# Binding a Lacihabitans lipocalin-like protein with a nanobody

The starting design is a 115-residue nanobody (VHH) against a lipocalin-like domain-containing protein from Lacihabitans. All structures and binding effects here are computed predictions rather than measurements.

Starting nanobody: EVQLVESGGGLVQAGESLRLSCAASGSIKNVFFTGWYRQPPGKQREGVAAIPSGRQIQYAESVKGRFAISKANAKNTVYLQMNSLRPEDTAVYYCKVQSKIGEYWGQGTQVTVSS

Target: MRLIGSYIFLLFQIASCNSNSDDMVYSKRDTILGKWQLFETCISPGNACVLRKVKDGVIIEFKANGEYLVSNSNKGDGAFECGGKYEVFEIQTNPSQQAIEFRPSCNKALWTHRLVFNENNTININPLCIEECRYTFKPVD

Modelled complex:
Amino acid sequence: MRLIGSYIFLLFQIASCNSNSDDMVYSKRDTILGKWQLFETCISPGNACVLRKVKDGVIIEFKANGEYLVSNSNKGDGAFECGGKYEVFEIQTNPSQQAIEFRPSCNKALWTHRLVFNENNTININPLCIEECRYTFKPVD
Amino acid sequence: EVQLVESGGGLVQAGESLRLSCAASGSIKNVFFTGWYRQPPGKQREGVAAIPSGRQIQYAESVKGRFAISKANAKNTVYLQMNSLRPEDTAVYYCKVQSKIGEYWGQGTQVTVSS
Repeated sequence: MRLIGSYIFLLFQIASCNSNSDDMVYSKRDTILGKWQLFETCISPGNACVLRKVKDGVIIEFKANGEYLVSNSNKGDGAFECGGKYEVFEIQTNPSQQAIEFRPSCNKALWTHRLVFNENNTININPLCIEECRYTFKPVD
Repeated sequence: EVQLVESGGGLVQAGESLRLSCAASGSIKNVFFTGWYRQPPGKQREGVAAIPSGRQIQYAESVKGRFAISKANAKNTVYLQMNSLRPEDTAVYYCKVQSKIGEYWGQGTQVTVSS
């Protein structure tokens, strides 16, 4: 066994594995509990959606008691104008889809958004748009 | 189980109006999305108008100011009023309803706008 062969094998192994060592964010999970911050949207003005990074996006905290809190929100942010009550449910389609019903305390409306857990530990909380719209949230704490 | 049936399509001249109807065969509970989609010849299906939960009515940019969506809940019916029709509005029009128990699509109705 010579050093050159070991280095090539070692470099290949490092390149294969090194990008996934110790993530500083939340481990993958099937729940929305905790804090999430909007950091990216993709909203269609016609057909293809337009990707936009969001600076200082809304922060939503989902609590186990069915309450949610909001910070960095603006007036007119719909479900996220203020906090309130939430309920996660499944839409009985093939395949089934997850959704959240929001009941903000400040405007008395019911808001339904689609919920998707992404492989990179982000989530989508998407309003129901006639054209494509995606709102991507990262875990924070 | 519940079926959606579109009607009101047809052949019209540019500048004319049509009203599409979509009737459900029964009551659908817990509806949170009602909308109209269309598929132009040789193109992918695209959104036209919708009434999502929280009630912001939405329109595709290409139809704003010309089309109006409305509902008659007592009749389990959604409408699409289409004014100032253009040849580019030629498509098969579909209604869609989403509820907690499922997603429903109509069979479609043809709208053809001649110049």

Residues are numbered sequentially along each chain, not by an antibody scheme. In the binder's CDR1, F32 rests against target F89, I91, T112 and L128, and F33 against L128. Binder Y37, A50 and Q58 meet a target loop at I130, while binder S53 and G54 hydrogen-bond to the backbone of target L110. CDR3 faces target F89 and R114.

Each mutant carries one binder substitution and is compared with the parent, the best design so far.

## 1. F33G

Problem. Binder F33 lies against target L128. Is binding preserved in F33G?

Solution. No, predicted binding is greatly reduced. The mutant cannot be placed reliably on the target, perhaps because glycine removes hydrophobic support and loosens CDR1.

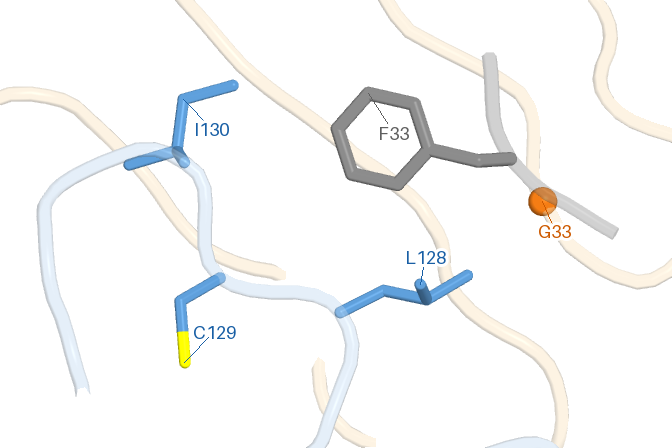
F33G with target L128, C129 and I130; the old side chain is gray, the new one orange and target residues blue. These views use one predicted model apiece and draw its polar contacts as dashes; the text follows the consensus of the predictions, so the two can differ.

## 2. K29S

Problem. Binder K29, in CDR1, makes no consistent target contact. Is K29S tolerated without loss of affinity?

Solution. Yes, computed affinity is about the same. Serine makes no lasting contact either, and the parent keeps lysine.

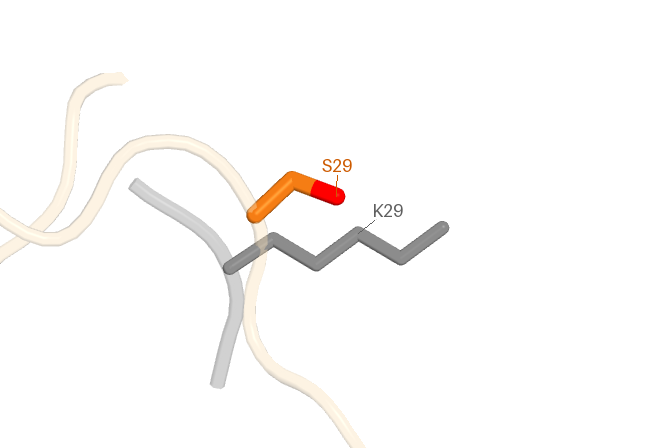
K29S, with no target residue near enough to draw.

## 3. K100A

Problem. Binder K100, in CDR3, leans on target F89. If we swap in K100A, does the binder hold on differently?

Solution. Yes, its modelled hold weakens. Backbone hydrogen bonds appear with target Q92 and, elsewhere, I130 and E131, but apparently cannot replace a long, positive side chain lying on F89.

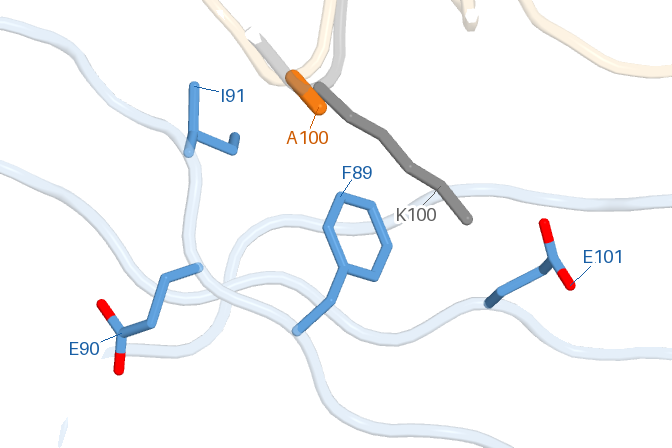
K100A with target F89, E90, I91 and E101.

## 4. P52W

Problem. Binder P52, in CDR2, grazes target L128. Comment on whether P52W favours binding.

Solution. It is predicted to disfavour binding. Tryptophan meets target W111, P127 and L128 and hydrogen-bonds to the L128 backbone, while binder Q58 loses its own bond there. The added bulk may disturb neighbouring contacts.

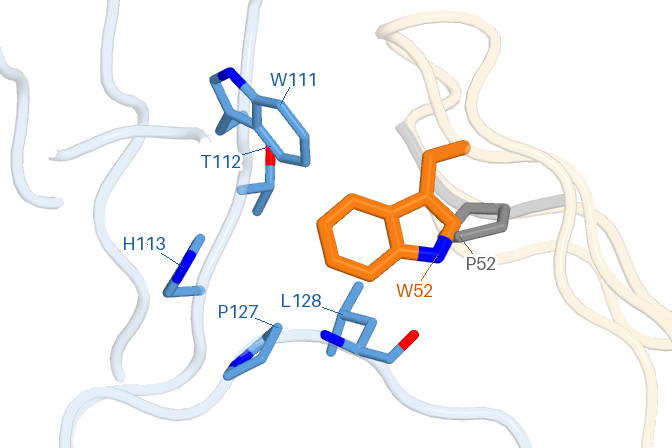
P52W with target W111, P127 and L128.

## 5. K100R

Problem. Binder K100 rests on target F89. True or false: K100R binds less tightly than the parent.

Solution. False; it is predicted to bind more tightly and becomes the parent. Arginine keeps the F89 contact, forms salt bridges with target E87 and E101, and bonds backbone to backbone with Q92. Binder G47 also gains a hydrogen bond to target E131. Alanine gained both hydrogen bonds too, so the salt bridges probably explain the improvement.

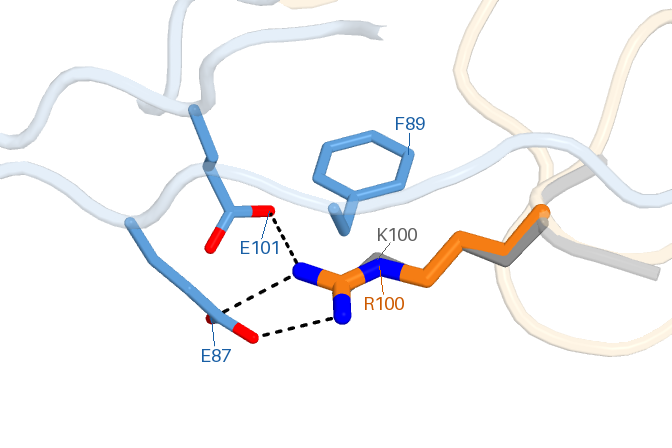
K100R with target E87, F89 and E101.

## 6. S53Q

Problem. Binder S53, in CDR2, now hydrogen-bonds to the backbone of target L110 and T112. Is binding preserved in S53Q?

Solution. Yes, modelled binding is essentially preserved. Glutamine lies against L110 and hydrogen-bonds to T112, seemingly an even trade. Serine stays.

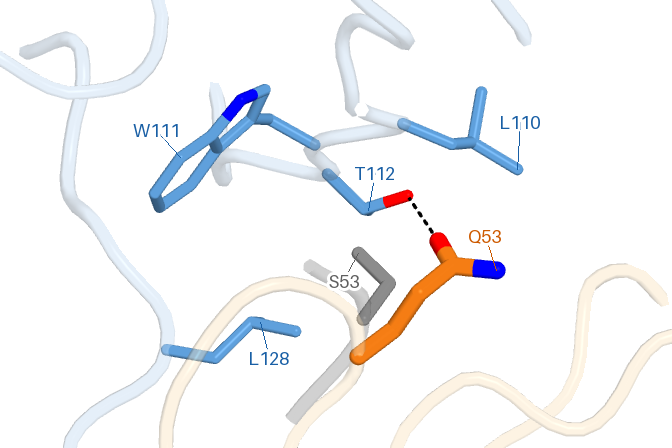
S53Q with target L110, W111, T112 and L128.

## 7. R100V

Problem. Binder R100 pairs with target E87 and E101 and contacts F89 and Q92. Is R100V tolerated?

Solution. No, predicted affinity falls sharply. Valine retains the F89 and Q92 contacts, which points to the missing salt bridges as the cause.

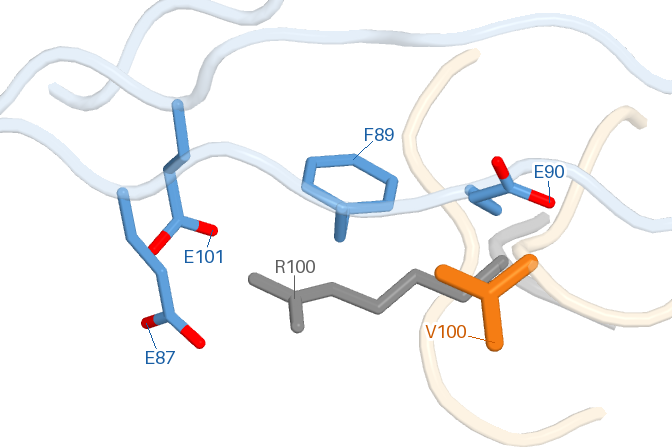
R100V with target E87, F89, E90 and E101.

## 8. Y59E

Problem. Binder Y59, in CDR2, only brushes target I130. Does swapping in Y59E change the binder's hold?

Solution. Not really; the computed hold is much as before. Glutamate finds no regular partner, suggesting a peripheral position. Tyrosine stays.

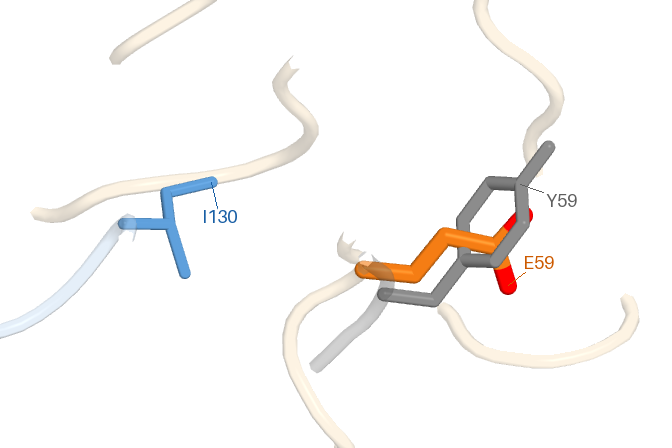
Y59E with target I130.

## 9. R100T

Problem. Binder R100 engages target E87, F89, Q92 and E101. Comment on whether R100T favours binding.

Solution. It strongly disfavours predicted binding. Like valine, threonine keeps only the F89 and Q92 contacts. A short polar side chain seems no substitute for arginine's reach and charge.

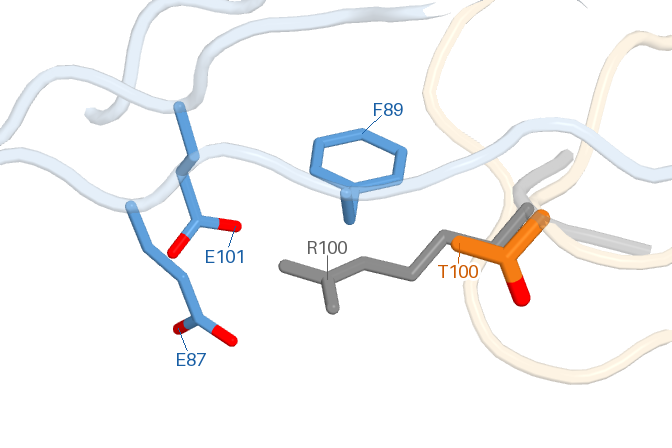
R100T with target E87, F89 and E101.

## 10. Q98L

Problem. Binder Q98, in CDR3, hydrogen-bonds to target R114. True or false: Q98L binds less tightly than the parent.

Solution. False; modelled binding is tighter, and Q98L joins K100R in the parent. Leucine gives up the hydrogen bond and settles against target I91. Burying hydrophobic surface probably outweighs a polar bond for which water competes.

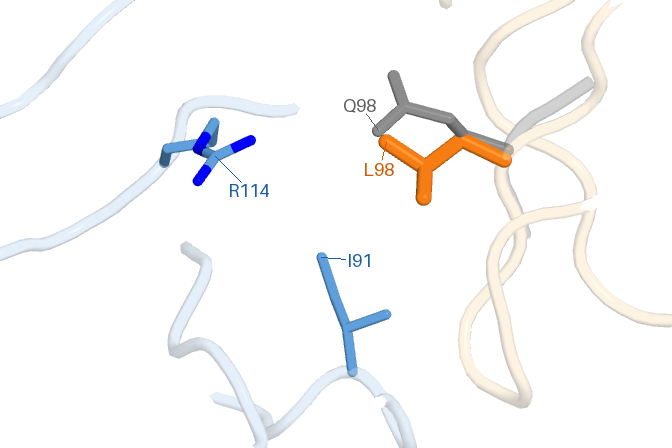
Q98L with target I91 and R114.

## 11. G102V

Problem. Binder G102, in CDR3, skims target I91 and Q92. Is binding preserved in G102V?

Solution. No, predicted binding is far weaker, although valine's own contacts remain marginal. Elsewhere, packing increases at target W111, L128 and C129, while backbone hydrogen bonds to Q92, L110 and T112 disappear. The contacts leave the cause uncertain; CDR3 may need glycine's backbone freedom.

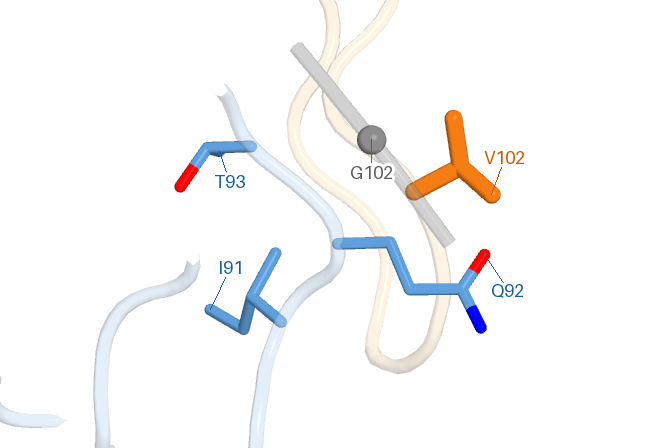
G102V with target I91, Q92 and T93.

## 12. F32L

Problem. Binder F32 sits against target F89, I91, T112 and L128. Is F32L tolerated without loss of affinity?

Solution. Yes, computed affinity even improves, and F32L is carried forward. Leucine keeps all those contacts but L128. Binder F33, R55 and L98 gain contacts with target C129, W111 and L128 respectively, while CDR2 loses hydrogen bonds to L110 and T112. The smaller side chain may fit better; the surrounding shifts also occur in G102V, so they alone cannot explain the gain.

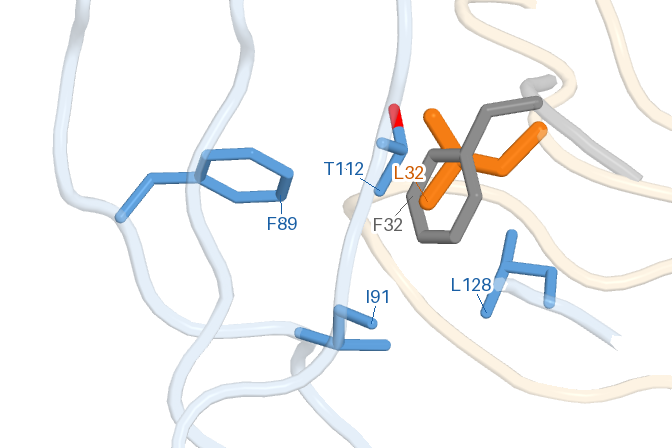
F32L with target F89, I91, T112 and L128.

## 13. F33M

Problem. Binder F33 now covers target L128, C129 and I130. With F33M swapped in, does the binder hold on differently?

Solution. Not really; the predicted hold is similar, and phenylalanine stays. Methionine keeps only the L128 contact, which may be the important one. At target E131, packing by binder A60 replaces the hydrogen bond from binder G47.

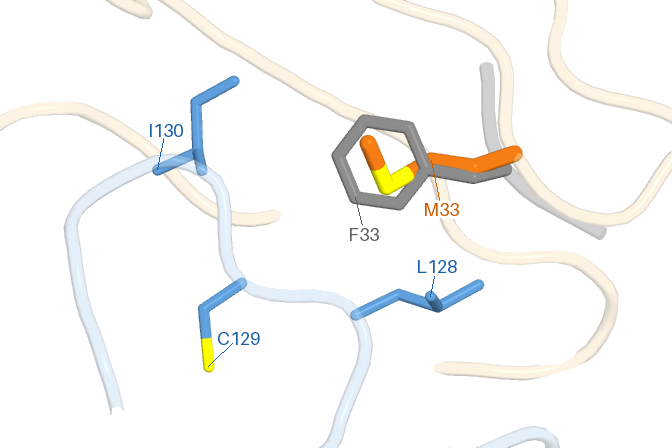
F33M with target L128, C129 and I130.

## 14. R100Q

Problem. Binder R100 still bridges target E87 and E101 and contacts F89 and Q92. Comment on whether R100Q favours binding.

Solution. It disfavours modelled binding. Glutamine preserves the F89 and Q92 contacts but cannot form salt bridges, again suggesting that charge matters.

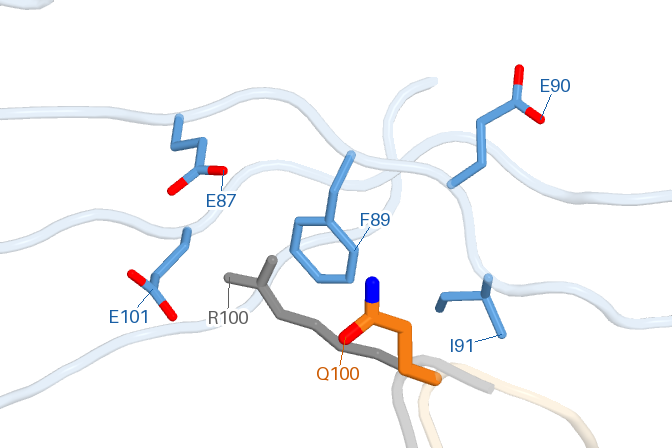
R100Q with target E87, F89 and E101.

## 15. S53N

Problem. Binder S53 now scarcely reaches target L110. True or false: S53N binds less tightly than the parent.

Solution. False; predicted binding is roughly equal. Asparagine only brushes target L110 and T112, probably too lightly to matter. Serine stays.

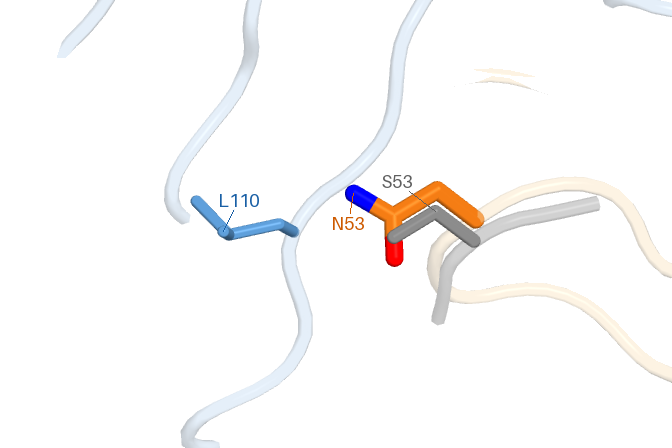
S53N with target L110.

## 16. I101E

Problem. Binder I101, in CDR3, lightly touches target Q92. Is binding preserved in I101E?

Solution. Yes, computed binding is essentially preserved. Glutamate's contact is just as faint, so this side chain probably contributes little. Isoleucine stays.

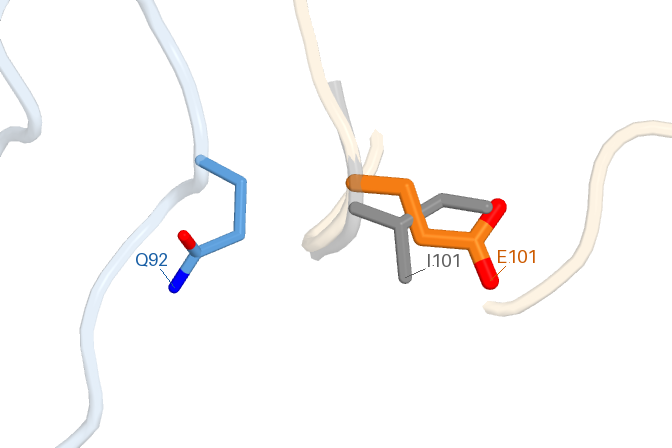
I101E with target Q92.

## 17. L32Y

Problem. Binder L32 nestles against target F89, I91 and T112. Is L32Y tolerated?

Solution. No, predicted affinity drops. Tyrosine loses the F89 contact, and binder R100 loses its salt bridge to target E101. As with phenylalanine, an aromatic ring may be too bulky for the best fit.

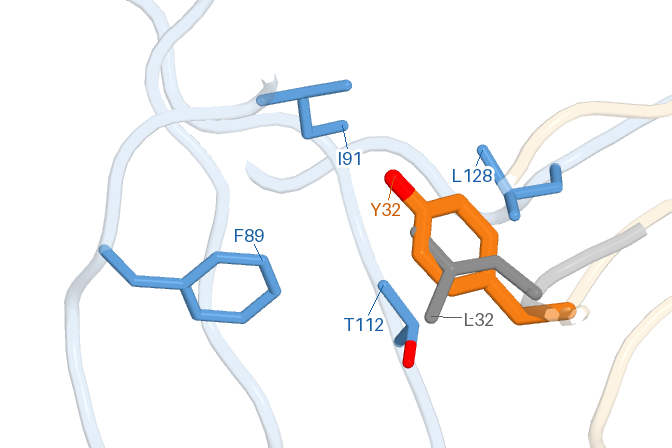
L32Y with target F89, I91, T112 and L128.

## 18. L98R

Problem. Binder L98 rests on target I91 and L128. Does swapping in L98R change the binder's hold?

Solution. Yes, the modelled hold is far weaker. Arginine keeps the I91 contact but loses L128 and sits near target R114, so charge repulsion probably compounds poorer hydrophobic packing.

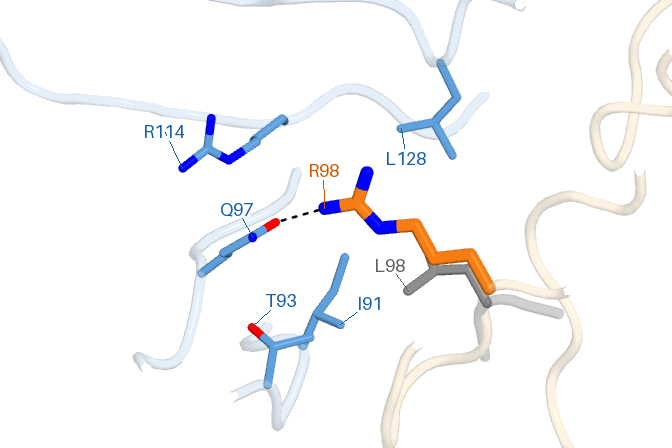
L98R with target I91, R114 and L128.

## The resulting design

The best design, F32L+Q98L+K100R, has a confidently modelled interface and is predicted to bind far better than the start.

Final nanobody: EVQLVESGGGLVQAGESLRLSCAASGSIKNVLFTGWYRQPPGKQREGVAAIPSGRQIQYAESVKGRFAISKANAKNTVYLQMNSLRPEDTAVYYCKVLSRIGEYWGQGTQVTVSS

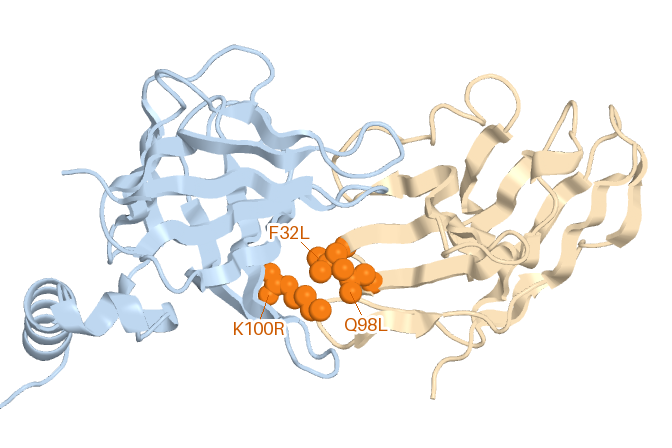
The final complex, with the target pale blue, the binder pale orange and the F32L+Q98L+K100R side chains as orange spheres.

## What this target wants

The predictions favour hydrophobic side chains over target F89, I91 and L128: leucine at binder positions 32 and 98, and phenylalanine or methionine at 33. They favour arginine at binder position 100, where it reaches target E87 and E101. Binder G47, A50, R55 and Q58 complete the interface around target W111 and L128 to E131, though no mutant tests them. Binder positions 29, 53, 59 and 101 tolerate the substitutions tried.

In the binder, the predictions argue against glycine at 33, aromatic rings at 32, tryptophan at 52 and valine at 102. They also make charge a matter of location: avoid removing the positive charge at 100, and avoid adding one at 98, beside target R114.